# Interface substitutions in a nanobody against UPF0310 protein EB835_08620

The target, UPF0310 protein EB835_08620 from Actinomycetes: MSAWLAVVAADHVRRGRDLGIVQINHGKRAPLARMEPGDVVIYYAPTESRGDKAPLRAFVAFAIVSEGEIWQADEGDFKPYRRQADYASTRDVPLSGVKDDLNLTAQPNWGYQLRRGIVALDAHDLEVLRTAMGA

The starting nanobody (VHH): QVQLVESGGGLVQAGGSLRLSCAASGFTLGEYSVNWFRRAPGKEREFVAAIESIEGRTFYTDSVQGRFTISRDHAKNTVSLQMNSLRPEDTAVYYCAANRYAGGIFRKYWGQGTRVTVSA

Structure prediction before any mutation:
């Protein structure tokens, strides 16, 4: 079991939760191919919607990758890759509430790492976030 | 009691049609996004089609696009999968699942499956 942090706007995360899916990096296949069933994906939302000026900066969802293959949706001009997922019942956690406890945010240039859209989480950070989110 | 039950499976010749139904008891299916999956003998479960809860957008896997249509009937509390131009590779047990996240709670219900066999 591996743990991942995915950077996705909150409105998009909520849609994915409702559908029971994981979709990241604007629908790319490669990051999903690194995952296995049972892996955890924690969503970090920098904003409520893409392009918003006001920050949110919160951990907003806790997904567990389900059995099944990567598949491609067809939304017309947009054909994102997806995995099926179950979601834990959680509360939103502001980054400020856990920032000092995470190994991720103690690293130099951690903000640039988040720009990749997906980052591996170590076991310590997974447990900090699991506990704080109530997962 | 809460149940999600598939029906409408059966034996059909290639080129034929079937309509599967996913019926909910004990909850309002219209509040849930509904997915259809299938599992062919000896294979992993794969995604087939989905319909969103509120906006009703639909999605299909490539191999069924243009042949299968997912739809919702609020009055009957059902979601249907119309399967046209069936092929032998569509042979599988078909499952529906309903998903919802509201008030900090994720709920997921699965049906038991309905068997579809497409003969050459």
């Amino acid at each position: 079991m591996s743990a991942w942090l995915a950077v996705v706007a909150a409105d998009h995360v909520r849609r994915g939760r409702d559908l029971g899916i994981v979709q990241i990096n604007h629908g790319k296949r490669a990051p999903l191919a690194r995952m296995e069933p049972g892996d955890v994906v924690i969503y970090y939302a920098p904003t409520e919607s893409r392009g918003d000026k006001a920050p949110l900066r919160a951990f907003v969802a806790f997904a567990i990758v389900s059995e099944g293959e990567i598949w491609q949706a067809d939304e017309g001009d947009f054909k994102p890759y997806r995995r099926q997922a179950d979601y834990a019942s959680t509360r939103d956690v502001p980054l400020s509430g856990v920032k000092d406890d995470l190994n991720l945010t103690a690293q130099p240039n951690w903000g640039y790492q988040l720009r990749r859209g997906i980052v591996a989480l170590d076991a310590h950070d997974l447990e900090v976030l699991r506990t704080a989110m109530g997962a | 009691q809460v149940q999600l039950v598939e029906s409408g499976g059966g034996l059909v010749q290639a080129g034929g049609s079937l309509r599967l139904s996913c019926a909910a008891s004990g909850f309002t299916l219209g509040e849930y996004s509904v997915n259809w999956f299938r599992r062919a003998p000896g294979k992993e479960r794969e995604f087939v089609a989905a319909i969103e809860s509120i906006e009703g957008r639909t999605f299909y896997t490539d191999s069924v696009q243009g042949r299968f249509t997912i739809s919702r009937d609020h009055a009957k509390n059902t979601v249907s999968l119309q399967m046209n131009s069936l092929r032998p590779e569509d042979t599988a047990v078909y499952y529906c699942a309903a998903n919802r996240y509201a008030g900090g709670i994720f709920r997921k219900y699965w049906g038991q499956g309905t068997r579809v066999t497409v003969s050459a």

The site spanned a target helix carrying R15, R17, D18 and L19, a loop from E67 to E75, and a strand and loop from R82 to T90. All three binder CDRs met the helix, CDR3 also ran along target D86 to T90, and the framework reached target E67, W71 and Q84. Numbering is sequential along each chain and follows no antibody scheme.

The structures and binding outcomes here are all predictions, with no experimental measurements behind them. Each variant was made from, and compared with, the baseline, meaning the best design up to that point.

## Y101F

Binder Y101, in CDR3, lay against target R17 and hydrogen-bonded to the backbone and side chain of T90. The substitution left predicted affinity about unchanged and was not kept. F101 retained only the R17 contact, suggesting that the hydroxyl's bonds brought little net benefit.

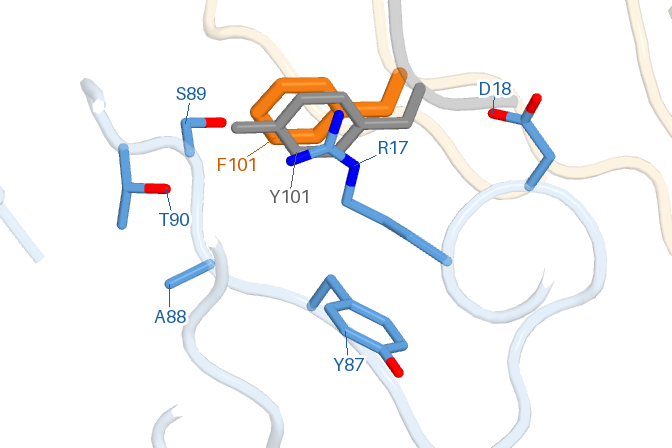
Y101F, with the old side chain in gray, the new one in orange and target residues including R17 and T90 in blue. Here and below, any dashes link polar atoms that lie close in one sampled model; the text counts only contacts that most of the models share.

## S33N and F106Y

In CDR1, S33 hydrogen-bonded to target D18 and touched D18 and L19. In CDR3, F106 rested on target D86 and Y87, its backbone bonded to S89. Together the substitutions were predicted to weaken the interaction greatly, and both were dropped. No reliable pose emerged. Asparagine may have crowded the helix, but the two effects could not be separated.

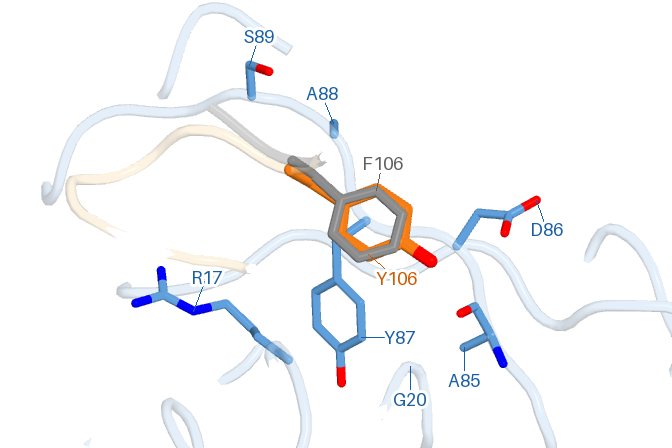
F106Y laid onto the earlier pose, near target D86, Y87 and S89.

## S33M and G104S

Binder S33 sat against target D18 and L19, while G104 in CDR3 shared a backbone-to-backbone hydrogen bond with target T90. The modelled complex bound far less tightly than the baseline, which stood. The binder could not be placed with confidence. Methionine may have been too long, or serine may have disfavored a backbone shape open to glycine.

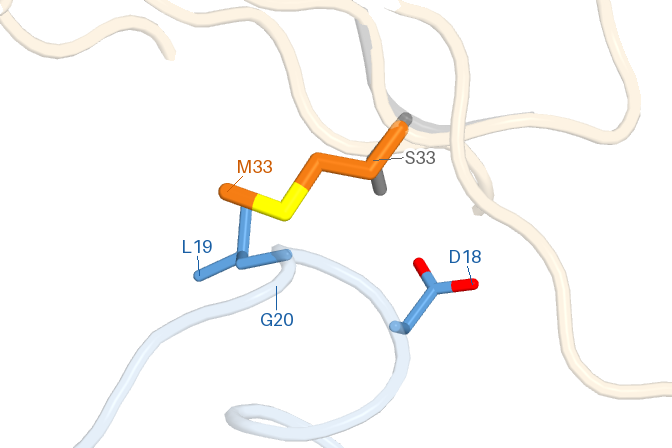
S33M superimposed on the earlier pose, beside target D18, L19 and G20.

## S53K

S53, in CDR2, donated or accepted a hydrogen bond with target D18. The S53K variant showed reduced predicted binding and was set aside. Its pose was uncertain. Although lysine could in principle pair with aspartate, it may have overshot a partner already within reach of serine.

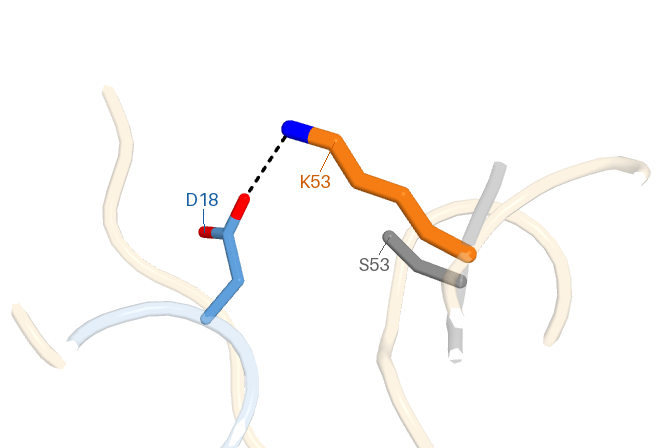
S53K with target D18.

## F59D and R100Y

F59, in CDR2, packed against target R15, L19 and E75, whereas R100 in CDR3 only grazed target D18. Against the baseline, this variant was predicted to bind far more weakly and was not kept. It had no dependable pose. Replacing an aromatic ring with a carboxylate near L19 and E75 was a plausible cause, though R100Y may have contributed.

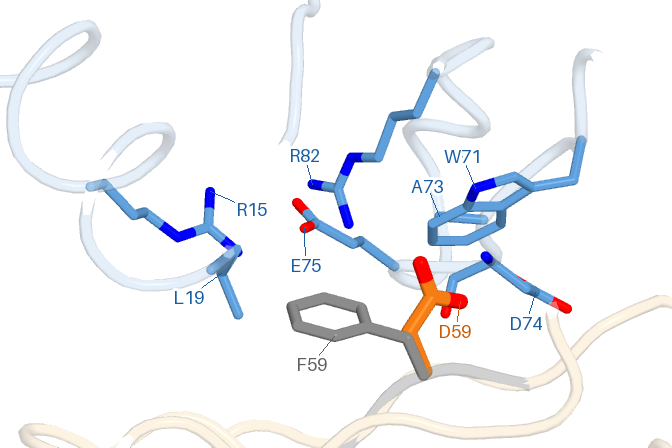
F59D laid onto the earlier pose, among target R15, L19, W71 and E75.

## S33V and Y101F

Binder S33 hydrogen-bonded to target D18, and binder Y101 to target T90. Removing both hydroxyls kept predicted affinity about the same, so the baseline stayed.

V33 still touched target D18 and L19, and F101 still touched target R17. Binder N35, R45 and S53 lost hydrogen bonds, while binder R39 gained a salt bridge to E67, F47 a contact with Q84, and N99 a bond to the D18 backbone. Compact valine appeared tolerable, perhaps because these shifts balanced out.

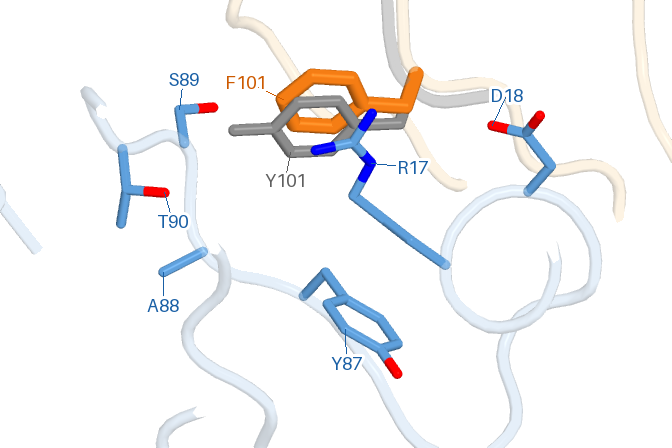
Y101F near target R17, Y87 and T90.

## R57S and F59I

R57, in CDR2, leaned on target R15 despite their shared positive charge, and binder F59 covered target R15, L19 and E75. The pair weakened the modelled interaction and was discarded. In a different pose, S57 made no lasting contact and I59 reached only L19. Lost packing probably outweighed any relief of repulsion, although neither substitution was isolated.

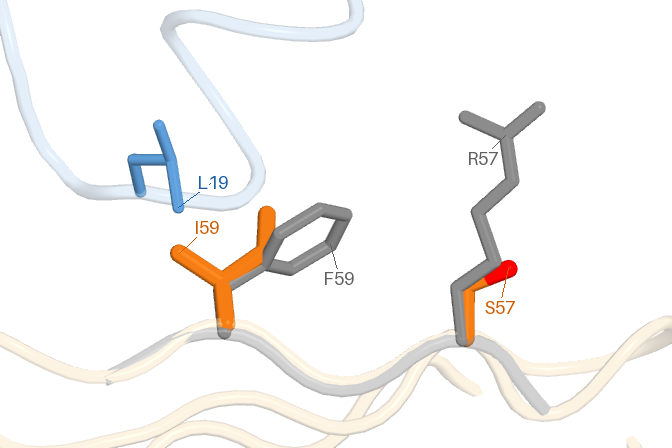
F59I and R57S with target L19, the old binder laid onto the new pose.

## R57G and F106L

Binder R57 contacted target R15, and binder F106 lay over target D86 and Y87. The resulting complex was predicted to bind less tightly than the baseline, and neither substitution was retained. The pose changed, leaving G57 without a steady partner and L106 against target I64, D86 and A88. A looser CDR2 or the missing ring could have been responsible.

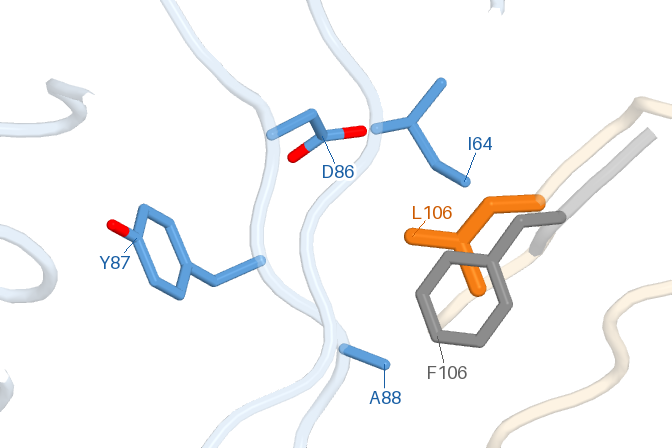
F106L near target I64, D86 and A88, the old binder laid onto the new pose.

## T58N and F106Y

T58, in CDR2, only brushed target D74, while binder F106 packed against target D86 and Y87. This variant showed improved predicted binding and became the baseline.

N58 remained marginal, whereas Y106 kept the ring's contacts and added a hydrogen bond to D86. Elsewhere, binder E52 came near the like-charged target E75, and binder R45 lost its bond to the E67 backbone. The contacts pointed toward tyrosine as the useful change, without isolating it. They also cast suspicion on S33N in the earlier pairing.

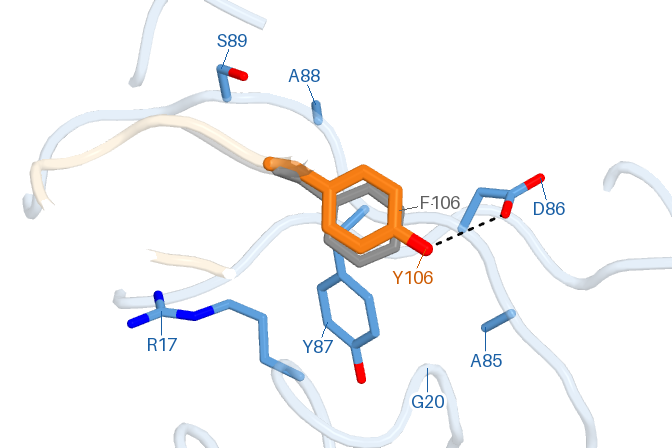
F106Y with target D86, Y87 and S89.

## R57E

In the new baseline, binder R57 lay near target R15 and formed a salt bridge with target E75. Set against that design, R57E was expected to bind far more weakly and was rejected. No trustworthy pose was obtained. Glutamate might have attracted R15, but it probably also faced repulsion from E75, which already had binder E52 nearby.

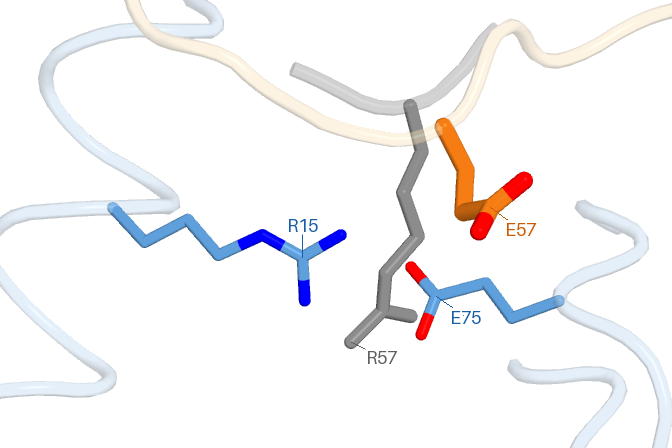
R57E superimposed on the earlier pose, with target R15 and E75.

## R57P

Proline replaced the same binder arginine beside target R15 and E75. This sharply lowered predicted affinity, and R57 stayed. The binding geometry was unresolved. Beyond removing the arginine's contacts, proline restricts the backbone and lacks an amide hydrogen, so it may have distorted CDR2.

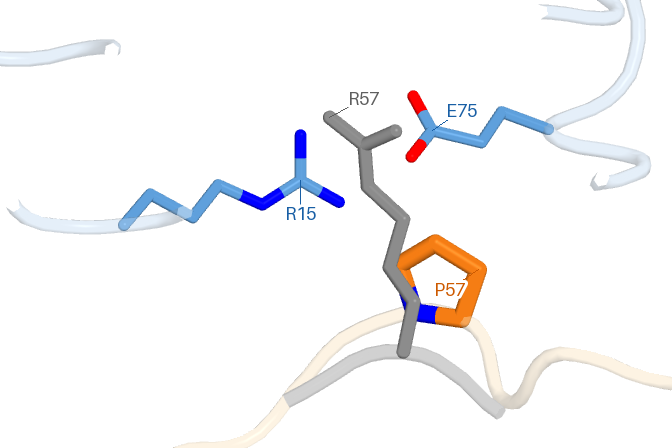
R57P laid onto the earlier pose, with target R15 and E75.

## Y106L

Binder Y106 packed against target D86 and Y87 and hydrogen-bonded to D86 and, through its backbone, S89. Leucine greatly weakened the computed interaction and was not adopted. No convincing pose remained. As with the earlier leucine here, a branched side chain seemed a poor replacement for a flat ring on the target strand.

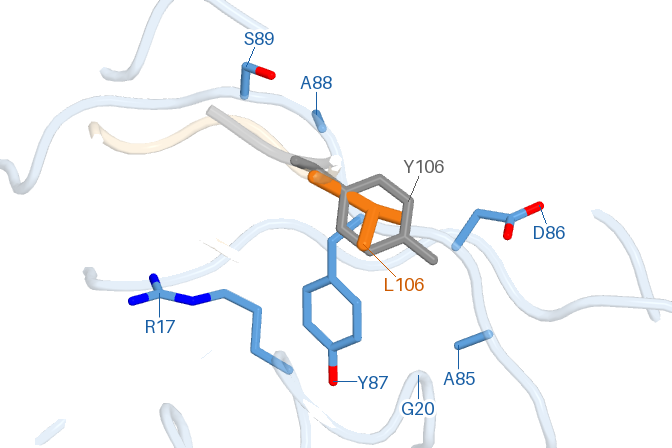
Y106L superimposed on the earlier pose, near target D86, Y87 and S89.

## Y101F alongside N58 and Y106

Binder Y101 now touched target R17, Y87 and S89 and held both hydrogen bonds to T90. The Y101F complex was predicted to bind more tightly than the baseline and replaced it.

F101 contacted only R17. Binder Y106 lost its bond to target D86, and binder E52 no longer sat near target E75. Less repulsion or a lower cost of shedding water may have helped, though the contacts gave no clear explanation. The same substitution had been neutral in the starting design, so its value apparently depended on the surrounding sequence.

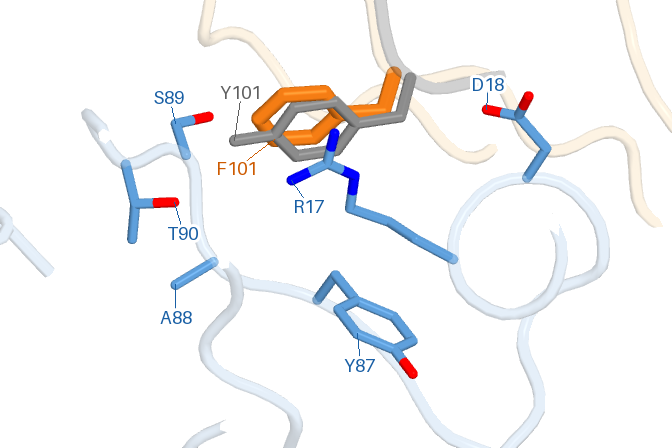
Y101F beside target R17, Y87, S89 and T90.

## N35D

N35, in CDR1, hydrogen-bonded to the backbone of target L19. The N35D variant showed greatly reduced predicted binding and was dropped. D35 formed a salt bridge with target R15, but in a different pose. Aspartate cannot donate a hydrogen bond as asparagine does, which probably cost the binder a contact that positioned it on the helix.

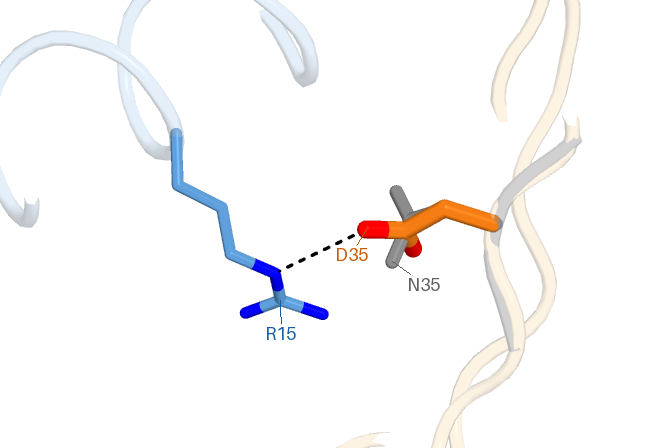
N35D with target R15, the old binder laid onto the new pose.

## R57H and N58T

Binder R57 pressed against the like-charged target R15, while N58, here returned to threonine, had no stable target contact. Compared with the baseline, the variant was predicted to bind more tightly, and both substitutions were carried forward. H57 only skimmed R15, and T58 had no steady partner. Mostly neutral histidine may have eased repulsion while retaining some bulk, but a contribution from N58T could not be excluded.

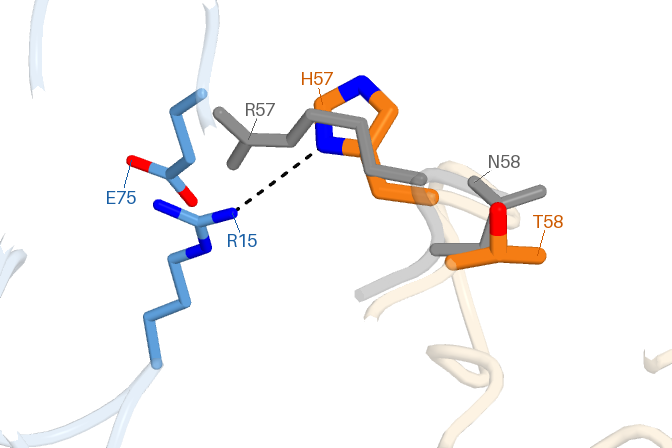
R57H and N58T with target R15 and E75.

## F101Y and Y106I

Binder F101 rested on target R17, and binder Y106 on target D86 and Y87, with a backbone bond to S89. These substitutions lowered predicted affinity steeply, leaving the baseline in place. The variant could not be positioned reliably. Y101 had been compatible with the pose before, so losing the ring at 106 was the likelier main cause, in line with both leucine variants.

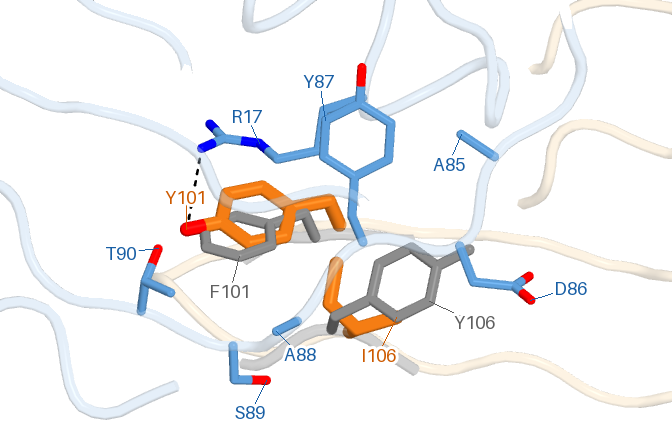
Y106I and F101Y near target R17, D86, Y87 and T90.

## E55G

E55, in CDR2, had no persistent contact with the target. Glycine strengthened the modelled interaction, and this variant became the baseline.

G55 made no steady contact either. Binder F101 gained a backbone hydrogen bond to target D18, binder S33 lost its bond to that side chain, and binder E44 approached the like-charged target E67. These shifts did not clearly explain the gain. Glycine may have let CDR2 relax, or removing a negative charge may have suited this acidic site.

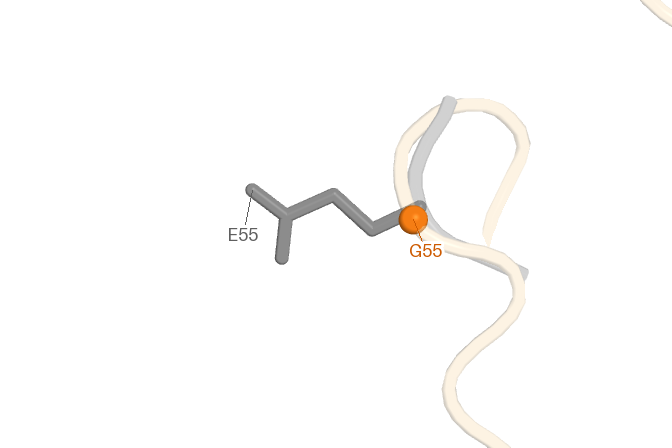
E55G, with no target residue close enough to be drawn.

## F101S and I105P

Binder F101 packed against target R17 and bonded to D18 through its backbone, while I105 in CDR3 made only glancing contact with target S89. The complex was predicted to bind far less tightly than the baseline, and neither substitution was kept.

S101 scarcely reached D18, and P105 stayed marginal. Binder G104 and N99 lost their bonds to the backbones of target T90 and L19, respectively. N99 instead touched D18, and binder Y106 traded packing against D86 for R17. The missing ring, the proline or both probably rearranged CDR3.

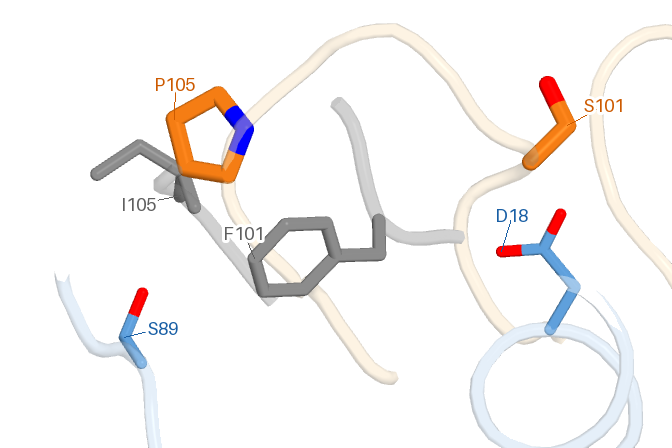
F101S and I105P with target D18 and S89, the old binder laid onto the new pose.

## The design with E55G, R57H, Y101F and F106Y

The best design of the series: QVQLVESGGGLVQAGGSLRLSCAASGFTLGEYSVNWFRRAPGKEREFVAAIESIGGHTFYTDSVQGRFTISRDHAKNTVSLQMNSLRPEDTAVYYCAANRFAGGIYRKYWGQGTRVTVSA

Its predicted binding was far better than that of the starting nanobody, and its interface was modelled with confidence.

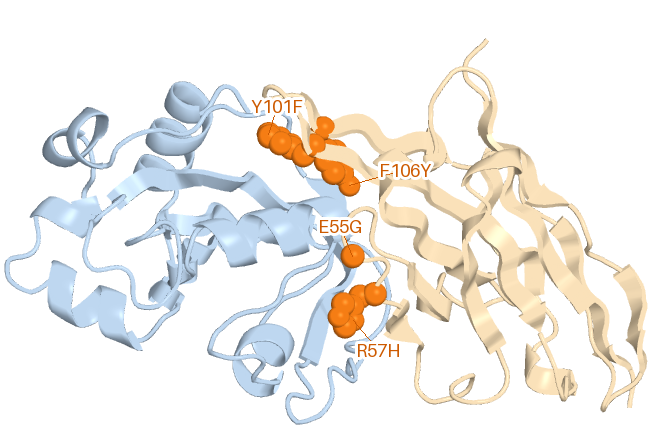
The final complex, with the target in pale blue, the binder in pale orange and side chains that differ from the start as orange spheres.

## What this target wants from a binder

The predictions favored aromatic side chains at three binder positions: F59 across target L19, W71, A73, E75 and R82, F101 against target R17, and Y106 on target D86 and Y87. Every variant that removed one of these rings fared worse, although only Y106L did so in isolation.

At the helix, the predictions favored compact residues at binder positions 33 and 53 and asparagine at 35. In the final model, binder N35 and N99 bonded to the target L19 backbone, and binder G104 to that of T90. Binder R39, E52 and K108 formed salt bridges with target E67, R15 and D86, respectively, while framework F37 and F47 covered target Q84 and W71. Those five positions and N99 were never varied.

In CDR2, the preferred design had glycine at 55 and histidine at 57, facing a site with mixed charges. The predictions argued against acids at 35 and 57, lysine at 53, proline at 57 and aliphatic replacements at 106. On the weaker evidence of paired substitutions, they also disfavored longer side chains at 33 and changes to the CDR3 backbone's freedom at 104 and 105.